Q: The target is nicotinamide-nucleotide adenylyltransferase from Desulfovibrionaceae, and the binder is a 71-residue minibinder.

Target sequence: MHPLGFIHGRFQVLHNDHLVYLLAGKALCERLIIGVTNPDAASTREELTNPERSSRENNPLSFEERKAMIEAALMEAGVDRHAFSVIPFPINCPEMLEGCAPREAVYYLTIYDDWGREKRKRFEGLGLTTHVMWERPQSEKGISGTDVRAAIREDGEWRSLVPPAVATLVDRWHLADRFRQLS

Starting design: MVRLTDEERAQAKRQYDLISSLFEARYPGRKFDDEEVASDSGNFPGDAFKIIMKENFGMSDDDIVDFVRSQ

A model of the two together, with the target as the first chain:
């Protein structure tokens, strides 16, 4: 068991496969730091090269909203509030990333495609310690954040795709209306 | 053979129920049973489940198979 683990994701919106991913990472360490990628438009380089509307459709939640979802889902799953923390993690902006990456952590990764392999190379290139929890074919990649957002927008069967605490926040924040306005 | 308190057993069951649900949704018509957990072919829900059971409950590979079989 590692003293400090690090795991990251976009979590636009947090779904059940994200929860499993976070719980597996938490099981490997005493304390888990969760990095939220693309924390805002100013720190996301890829958004500067793409249409603003397309970028907003793919990133409808603020850092603070995603942090609240992660906290609610992990506590609902029985993880002690003091056993994790949530931080911004601008993975696509190396200059900012180098300043916020906790160097003493073990960086947990899952690999389904070339992007996952590239992320591992980036972390190792920064001198960070990595641990691949699993590597599977892309065909075995589970719930898609894009599909969850589409299901919420279209009143499909999305509730079974997310933790109950997340479903509550989707309702409370009227995210179905927000997602319709952005599409 | 791992020994669990009643509380630990309930926690392990909650993890099993979550993972089993995700597996069955992902693979319609398949069950997250002891044969699936014992398989070397692997799958994302199964990989995560094995990590969780080993690290949170001290289960060996055989303990995990026995646990699932008892569900």
């Amino acid at each position: 068991m590692h003293p400090l683990g690090f795991i990251h994701g976009r979590f636009q919106v947090l779904h059940n496969d994200h929860l499993v991913y976070l719980l597996a990472g938490k099981a490997l360490c005493e304390r888990l730091i969760i990095g939220v990628t693309n924390p805002d438009a100013a720190s996301t380089r890829e958004e500067l090269t793409n249409p603003e509307r397309s970028s907003r459709e793919n990133n409808p939640l603020s850092f603070e909203e995603r942090k609240a979802m992660i906290e609610a889902a992990l506590m609902e799953a029985g993880v002690d509030r003091h056993a994790f923390s949530v931080i911004p993690f601008p993975i696509n902006c190396p200059e900012m990333l180098e300043g916020c990456a906790p160097r003493e952590a073990v960086y947990y990764l899952t690999i389904y495609d070339d992007w996952g392999r590239e992320k591992r190379k980036r972390f190792e290139g920064l001198g960070l310690t990595t641990h691949v929890m699993w590597e599977r074919p892309q065909s075995e990649k589970g719930i898609s954040g894009t599909d969850v957002r589409a299901a919420i927008r279209e009143d499909g069967e999305w509730r079974s795709l997310v933790p109950p605490a997340v479903a509550t926040l989707v309702d409370r924040w009227h995210l179905a209306d927000r997602f319709r306005q952005l599409s | 053979m791992v020994r669990l308190t009643d509380e630990e057993r309930a926690q392990a069951k909650r993890q099993y129920d979550l993972i089993s649900s995700l597996f069955e949704a992902r693979y319609p018509g398949r069950k997250f049973d002891d044969e699936e957990v014992a398989s070397d072919s692997g799958n994302f829900p199964g990989d995560a489940f094995k990590i969780i059971m080993k690290e949170n409950f001290g289960m060996s590979d055989d303990d995990i198979v026995d646990f699932v079989r008892s569900q």

How does the binder sit?

A: Every structure and outcome here is a computed prediction, untested by experiment. The binder's first helix lays L18, I19 and L22 against a target helix around V20. Its third helix sets F44, A48, I51 and I52 on a largely nonpolar surface including target V20, L23, A24, L28 and W134. Binder D47 forms a salt bridge with target R136.

Q: Round one mutates the binder's first helix with L18D. What happens?

A: Predicted binding is much weaker. Leucine rests against target L19 and V20, whereas aspartate finds no lasting partner, and binder R26 loses a hydrogen bond to the target backbone. A short, charged side chain probably suits this greasy patch poorly.

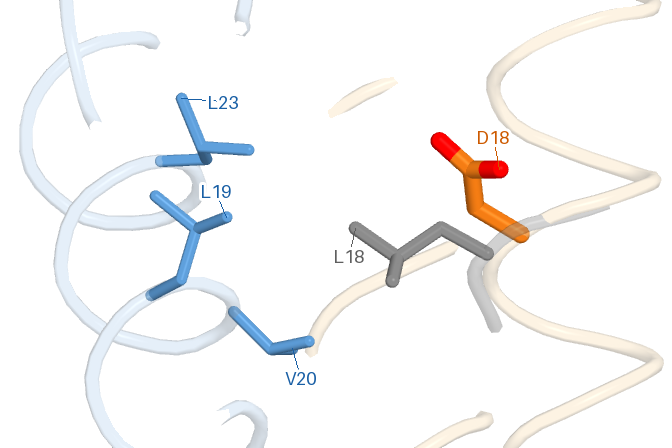
L18D beside target L19, V20 and L23, with the old side chain gray, the new one orange and target residues blue. Throughout, dashed lines are the polar contacts of just the one model drawn; only those that persist from model to model count as bonds in the text.

Q: What about N43R, in the loop before the third helix?

A: The modelled interface improves, and this becomes the parent sequence. Both side chains only graze target R136, so direct contact explains little. Elsewhere, binder G42 gains a backbone hydrogen bond to R136 and binder R14 reaches target A77, though some other contacts fade. The loop may settle differently.

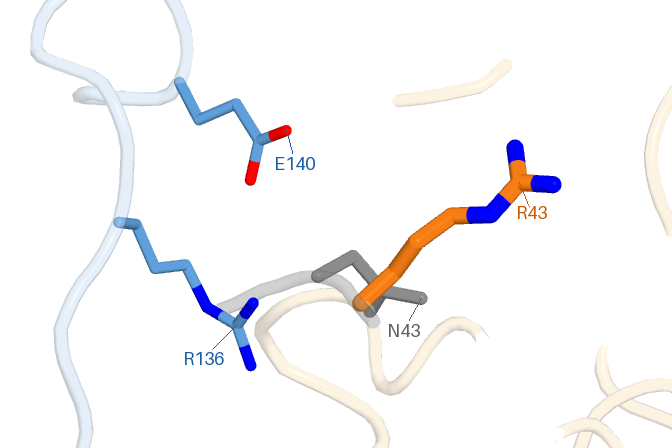
N43R with target R136 and E140.

Q: And E55K, on the third helix?

A: Predicted binding is essentially unchanged, so the parent sequence stays. Lysine lies against target A27 and L28 just as glutamate does. The carbon stretch they share seems to matter more than the charge at the tip.

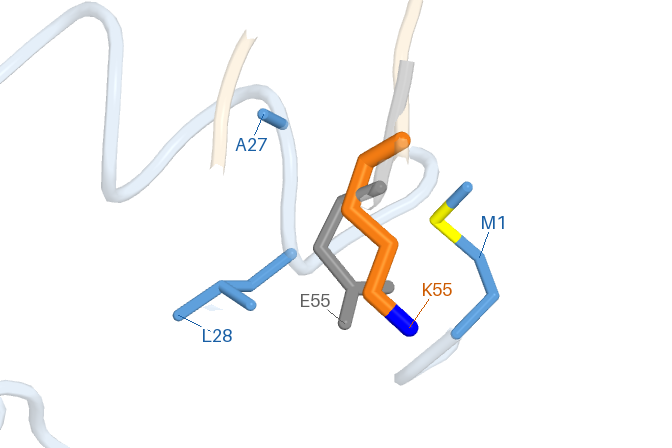
E55K with target M1, A27 and L28.

Q: What does R14Y do on the first helix?

A: The modelled interaction holds about level, and the mutation is not kept. Tyrosine retains arginine's contact with target A77 and adds packing and a hydrogen bond with target E76. However, binder F44 loses target D17 and binder I51 loses target W134, which may offset the gain.

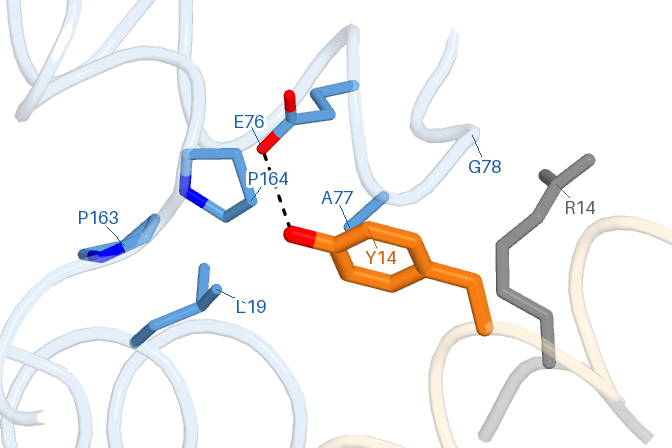
R14Y with target L19, E76, A77 and G78.

Q: How does L22E fare, further along that helix?

A: Predicted binding is weaker. Leucine sits against target N16, while glutamate brings a negative charge close to target D17. Repulsion between the two acids is a likely contributor.

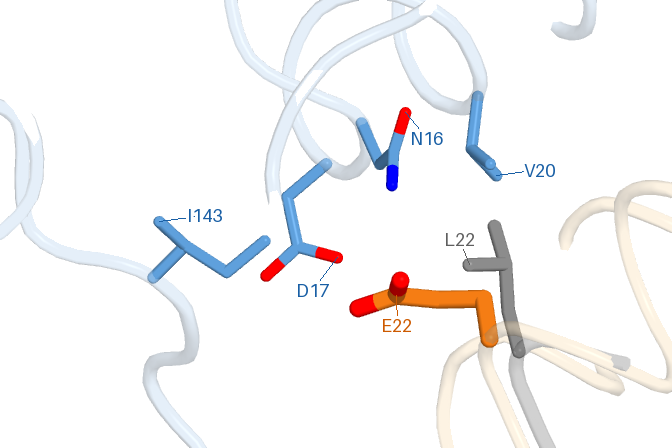
L22E with target N16, D17, V20 and I143.

Q: Next is N56F, on the third helix.

A: The modelled interface deteriorates sharply. Asparagine nestles against target A27, but the larger ring hardly reaches it, and binder R14 loses target A77. The ring may not fit this edge, though the contacts do not fully explain so large a drop.

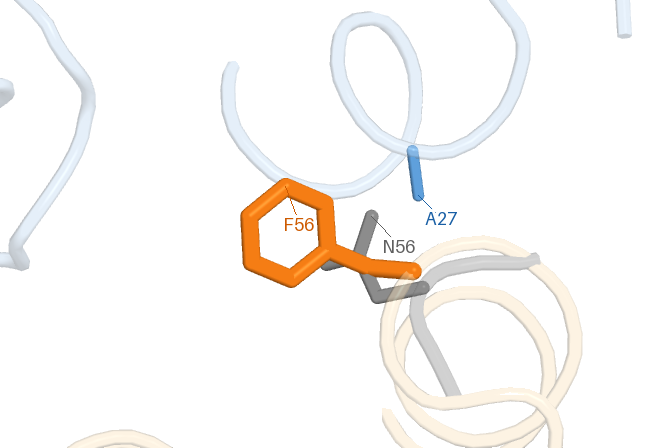
N56F with target A27.

Q: What comes of E55V?

A: The modelled interaction gets weaker. Valine keeps target A27 but loses L28, and neighboring binder N56 loses A27, despite some gains along the first helix. Since glutamate and lysine both reach target L28, length appears to count here.

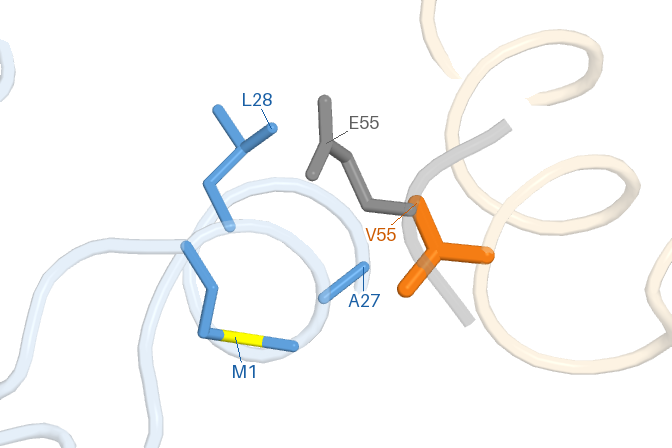
E55V with target M1, A27 and L28.

Q: And E24D, on the first helix?

A: Predicted binding stays about the same, and the parent sequence is retained. Neither acid makes lasting contact with the target, so shortening this side chain presumably costs little.

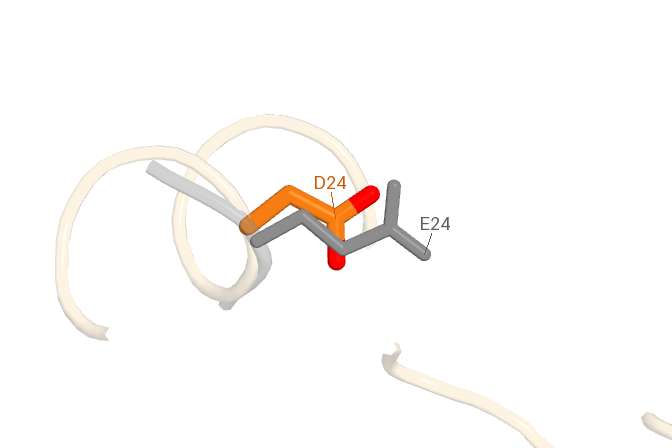
E24D, with no target residue near enough to draw.

Q: The next round combines F44Y/I51N on the third helix.

A: Predicted binding is far weaker. Tyrosine keeps phenylalanine's contacts with target V20 and W134, trading D17 for R136. Asparagine gives up isoleucine's hold on target L28 and W134. Losing that nonpolar packing is a plausible cause, but the two mutations cannot be judged separately.

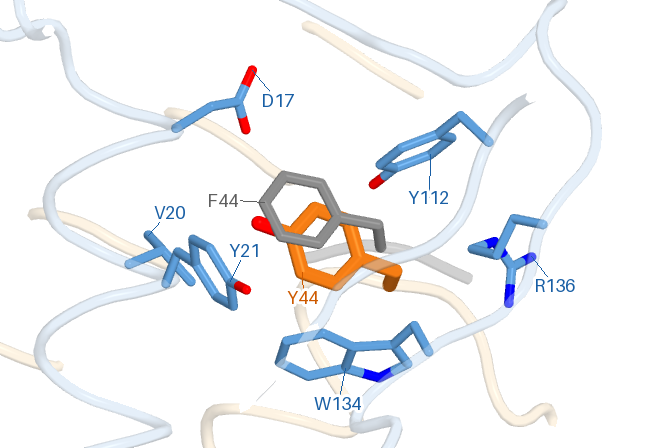
F44Y with target D17, V20, Y21, W134 and R136.

Q: What about I19W/R26F, both on the first helix?

A: The modelled interaction gets much weaker. Tryptophan spreads from target V20, which isoleucine touches, onto L23 and A24. Phenylalanine meets target N16 and V20 but forfeits arginine's salt bridge with target D17. The binder moves to a different position, with its R14 and Q15 leaving target A77. Added bulk, the lost charge pair or both could be responsible.

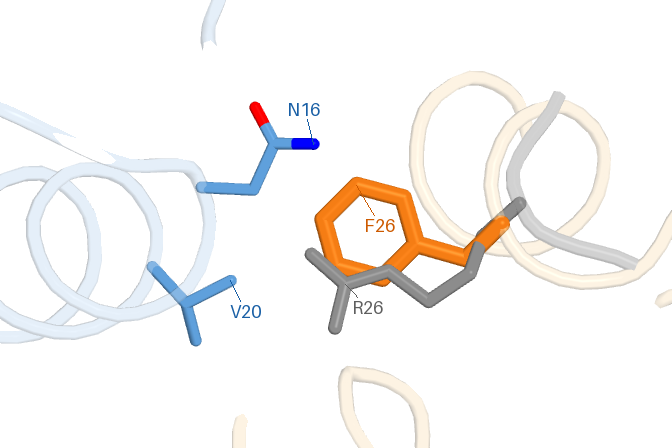
R26F with target N16 and V20, the old binder overlaid on the new pose.

Q: How does L22Q do?

A: The modelled interface deteriorates. Glutamine touches target N16 as leucine does, but binder R14 and Q15 lose target A77, and binder L18 loses target L19. Glutamine is uncharged, so the trouble at this position may be polarity in general, beyond glutamate's repulsion.

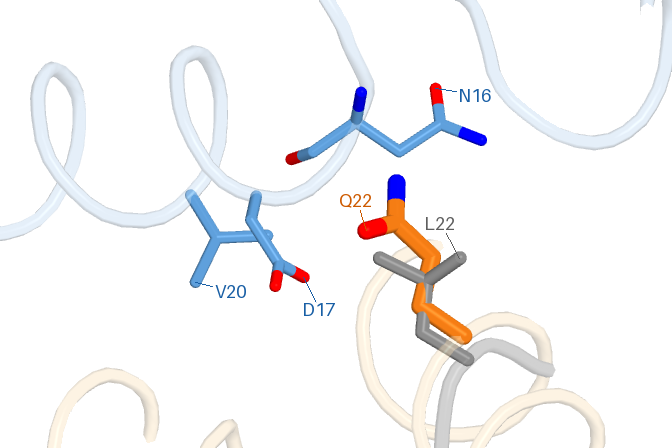
L22Q with target N16, D17 and V20.

Q: And L18I?

A: Predicted binding is stronger, and L18I joins N43R in the parent sequence. Isoleucine keeps leucine's contact with target L19 and adds A77. Binder L22 regains target V20, and binder Q11 hydrogen-bonds to the backbone of target G78. Branching nearer the backbone seems to fit this patch better while keeping it nonpolar.

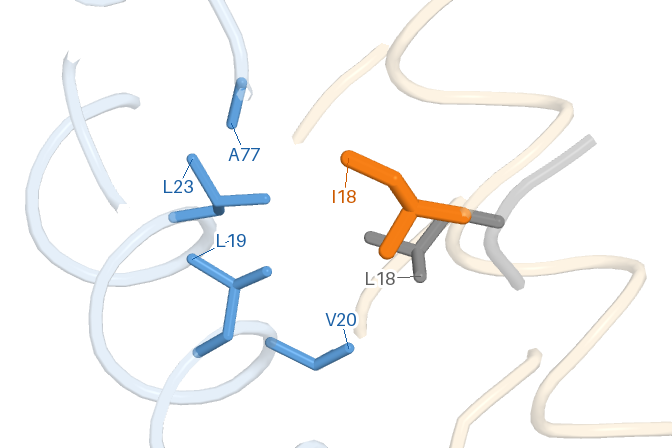
L18I with target L19, V20, L23 and A77.

Q: What happens with L22A/E55K?

A: The modelled interaction barely changes, and neither mutation is carried forward. Alanine only brushes target N16 and V20, where leucine lies snugly, and lysine preserves glutamate's contacts with target A27 and L28. Binder F44 and D47 pick up target Y21 and W134, respectively, perhaps compensating. In this pairing, position 22 tolerates a small nonpolar residue.

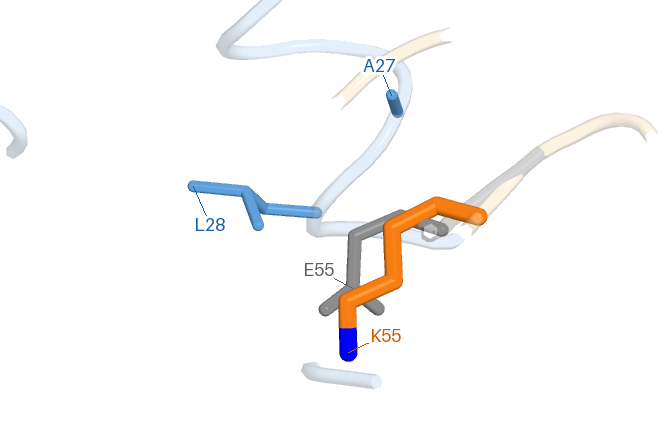
E55K with target A27 and L28.

Q: Next, D47L/I51T on the third helix.

A: Predicted binding is much weaker. In the parent sequence, aspartate pairs with target R136 and isoleucine rests on target L28. With both replaced, the binder cannot be placed reliably, so its new contacts are unknown. A polar residue at 51 again accompanies a large loss, but D47L could also contribute.

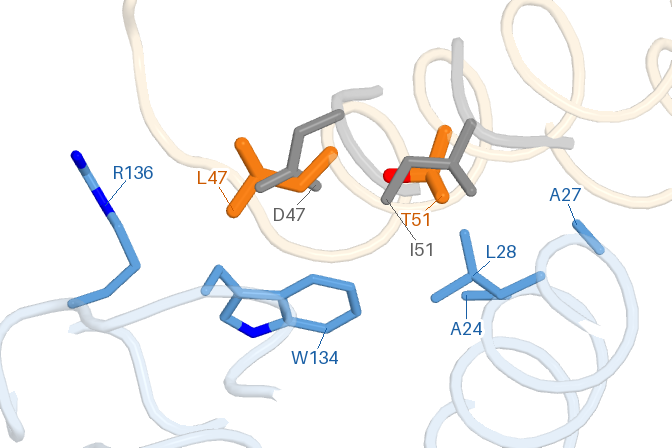
D47L/I51T with target A24, A27, L28, W134 and R136.

Q: What does R14L/I19V do on the first helix?

A: The modelled interface improves, and both mutations enter the parent sequence. Leucine keeps arginine's contact with target A77 but drops G78, while valine stays on target V20 like isoleucine. Binder I18 now reaches target L23, binder L22 meets target D17, and binder F44 meets target Y21. Smaller side chains may let the helix settle closer, though neither mutation can be credited alone.

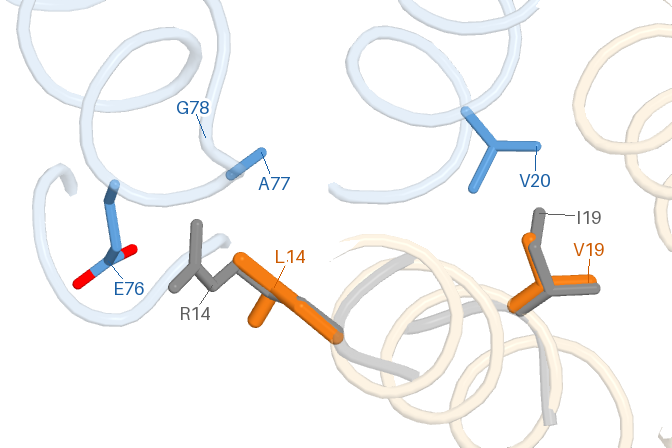
R14L/I19V with target V20, E76, A77 and G78.

Q: And D47E?

A: Predicted binding is about equal, so aspartate stays. Glutamate still leans on target W134 but loses the salt bridge to target R136, suggesting that this charge pair is not essential.

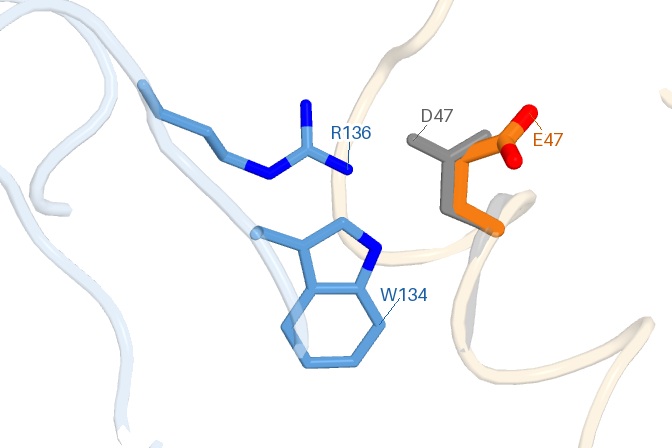
D47E with target W134 and R136.

Q: How does R43Y fare in the loop?

A: The modelled interaction gets weaker, and arginine is retained. Arginine skims target R136, and tyrosine skims both R136 and E140. Binder F44 loses target Y21, hinting at an indirect effect, but these light contacts leave the result largely unexplained.

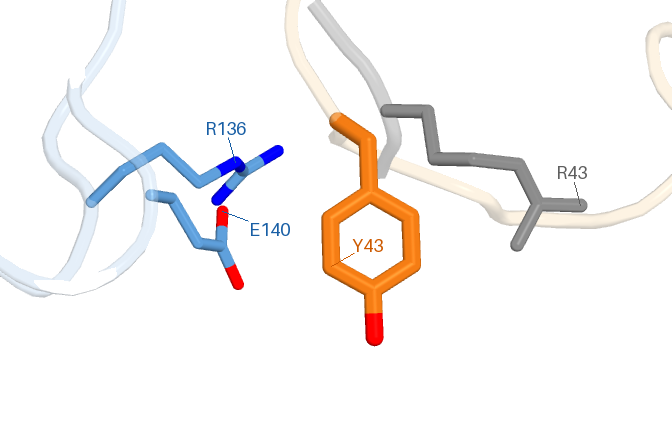
R43Y with target R136 and E140.

Q: Which design comes out best overall?

A: The one carrying R14L/L18I/I19V/N43R. Its predicted binding is far stronger than the starting design's, and its interface is modelled with confidence.

Final design: MVRLTDEERAQAKLQYDIVSSLFEARYPGRKFDDEEVASDSGRFPGDAFKIIMKENFGMSDDDIVDFVRSQ

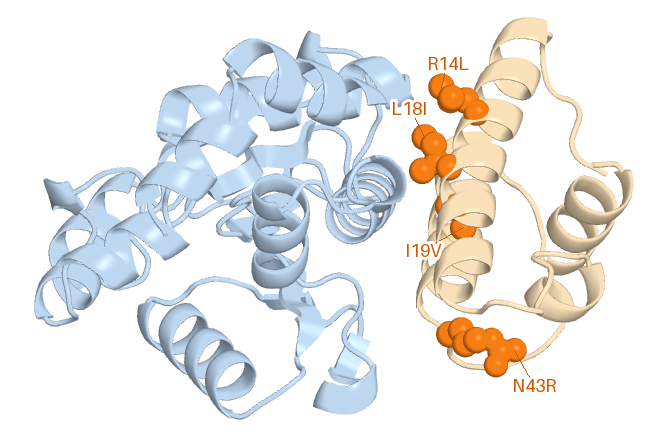
The final complex, with the target pale blue, the binder pale orange and side chains that differ from the start as orange spheres.

Q: So what does this target want from a binder?

A: The predictions favor modestly sized nonpolar side chains on the binder's first helix: L14, I18, V19 and L22, covering target L19, V20, L23 and A77. On the third helix, binder F44, A48, I51 and I52 cover the surface running from target V20 to L28 and across W134, although their individual contributions are not isolated.

Around this core, binder R26 and D47 pair with target D17 and R136, and the backbone of binder G42 also bonds to R136. Among the residues tried, the predictions favor arginine at binder position 43, a long side chain of either charge at 55, and asparagine at 56.

They disfavor aspartate at 18, polar residues at 22, valine at 55, tyrosine at 43 and phenylalanine at 56. On the less certain evidence of paired mutations, they also argue against a polar residue at 51 and against bulky rings at 19 and 26 together.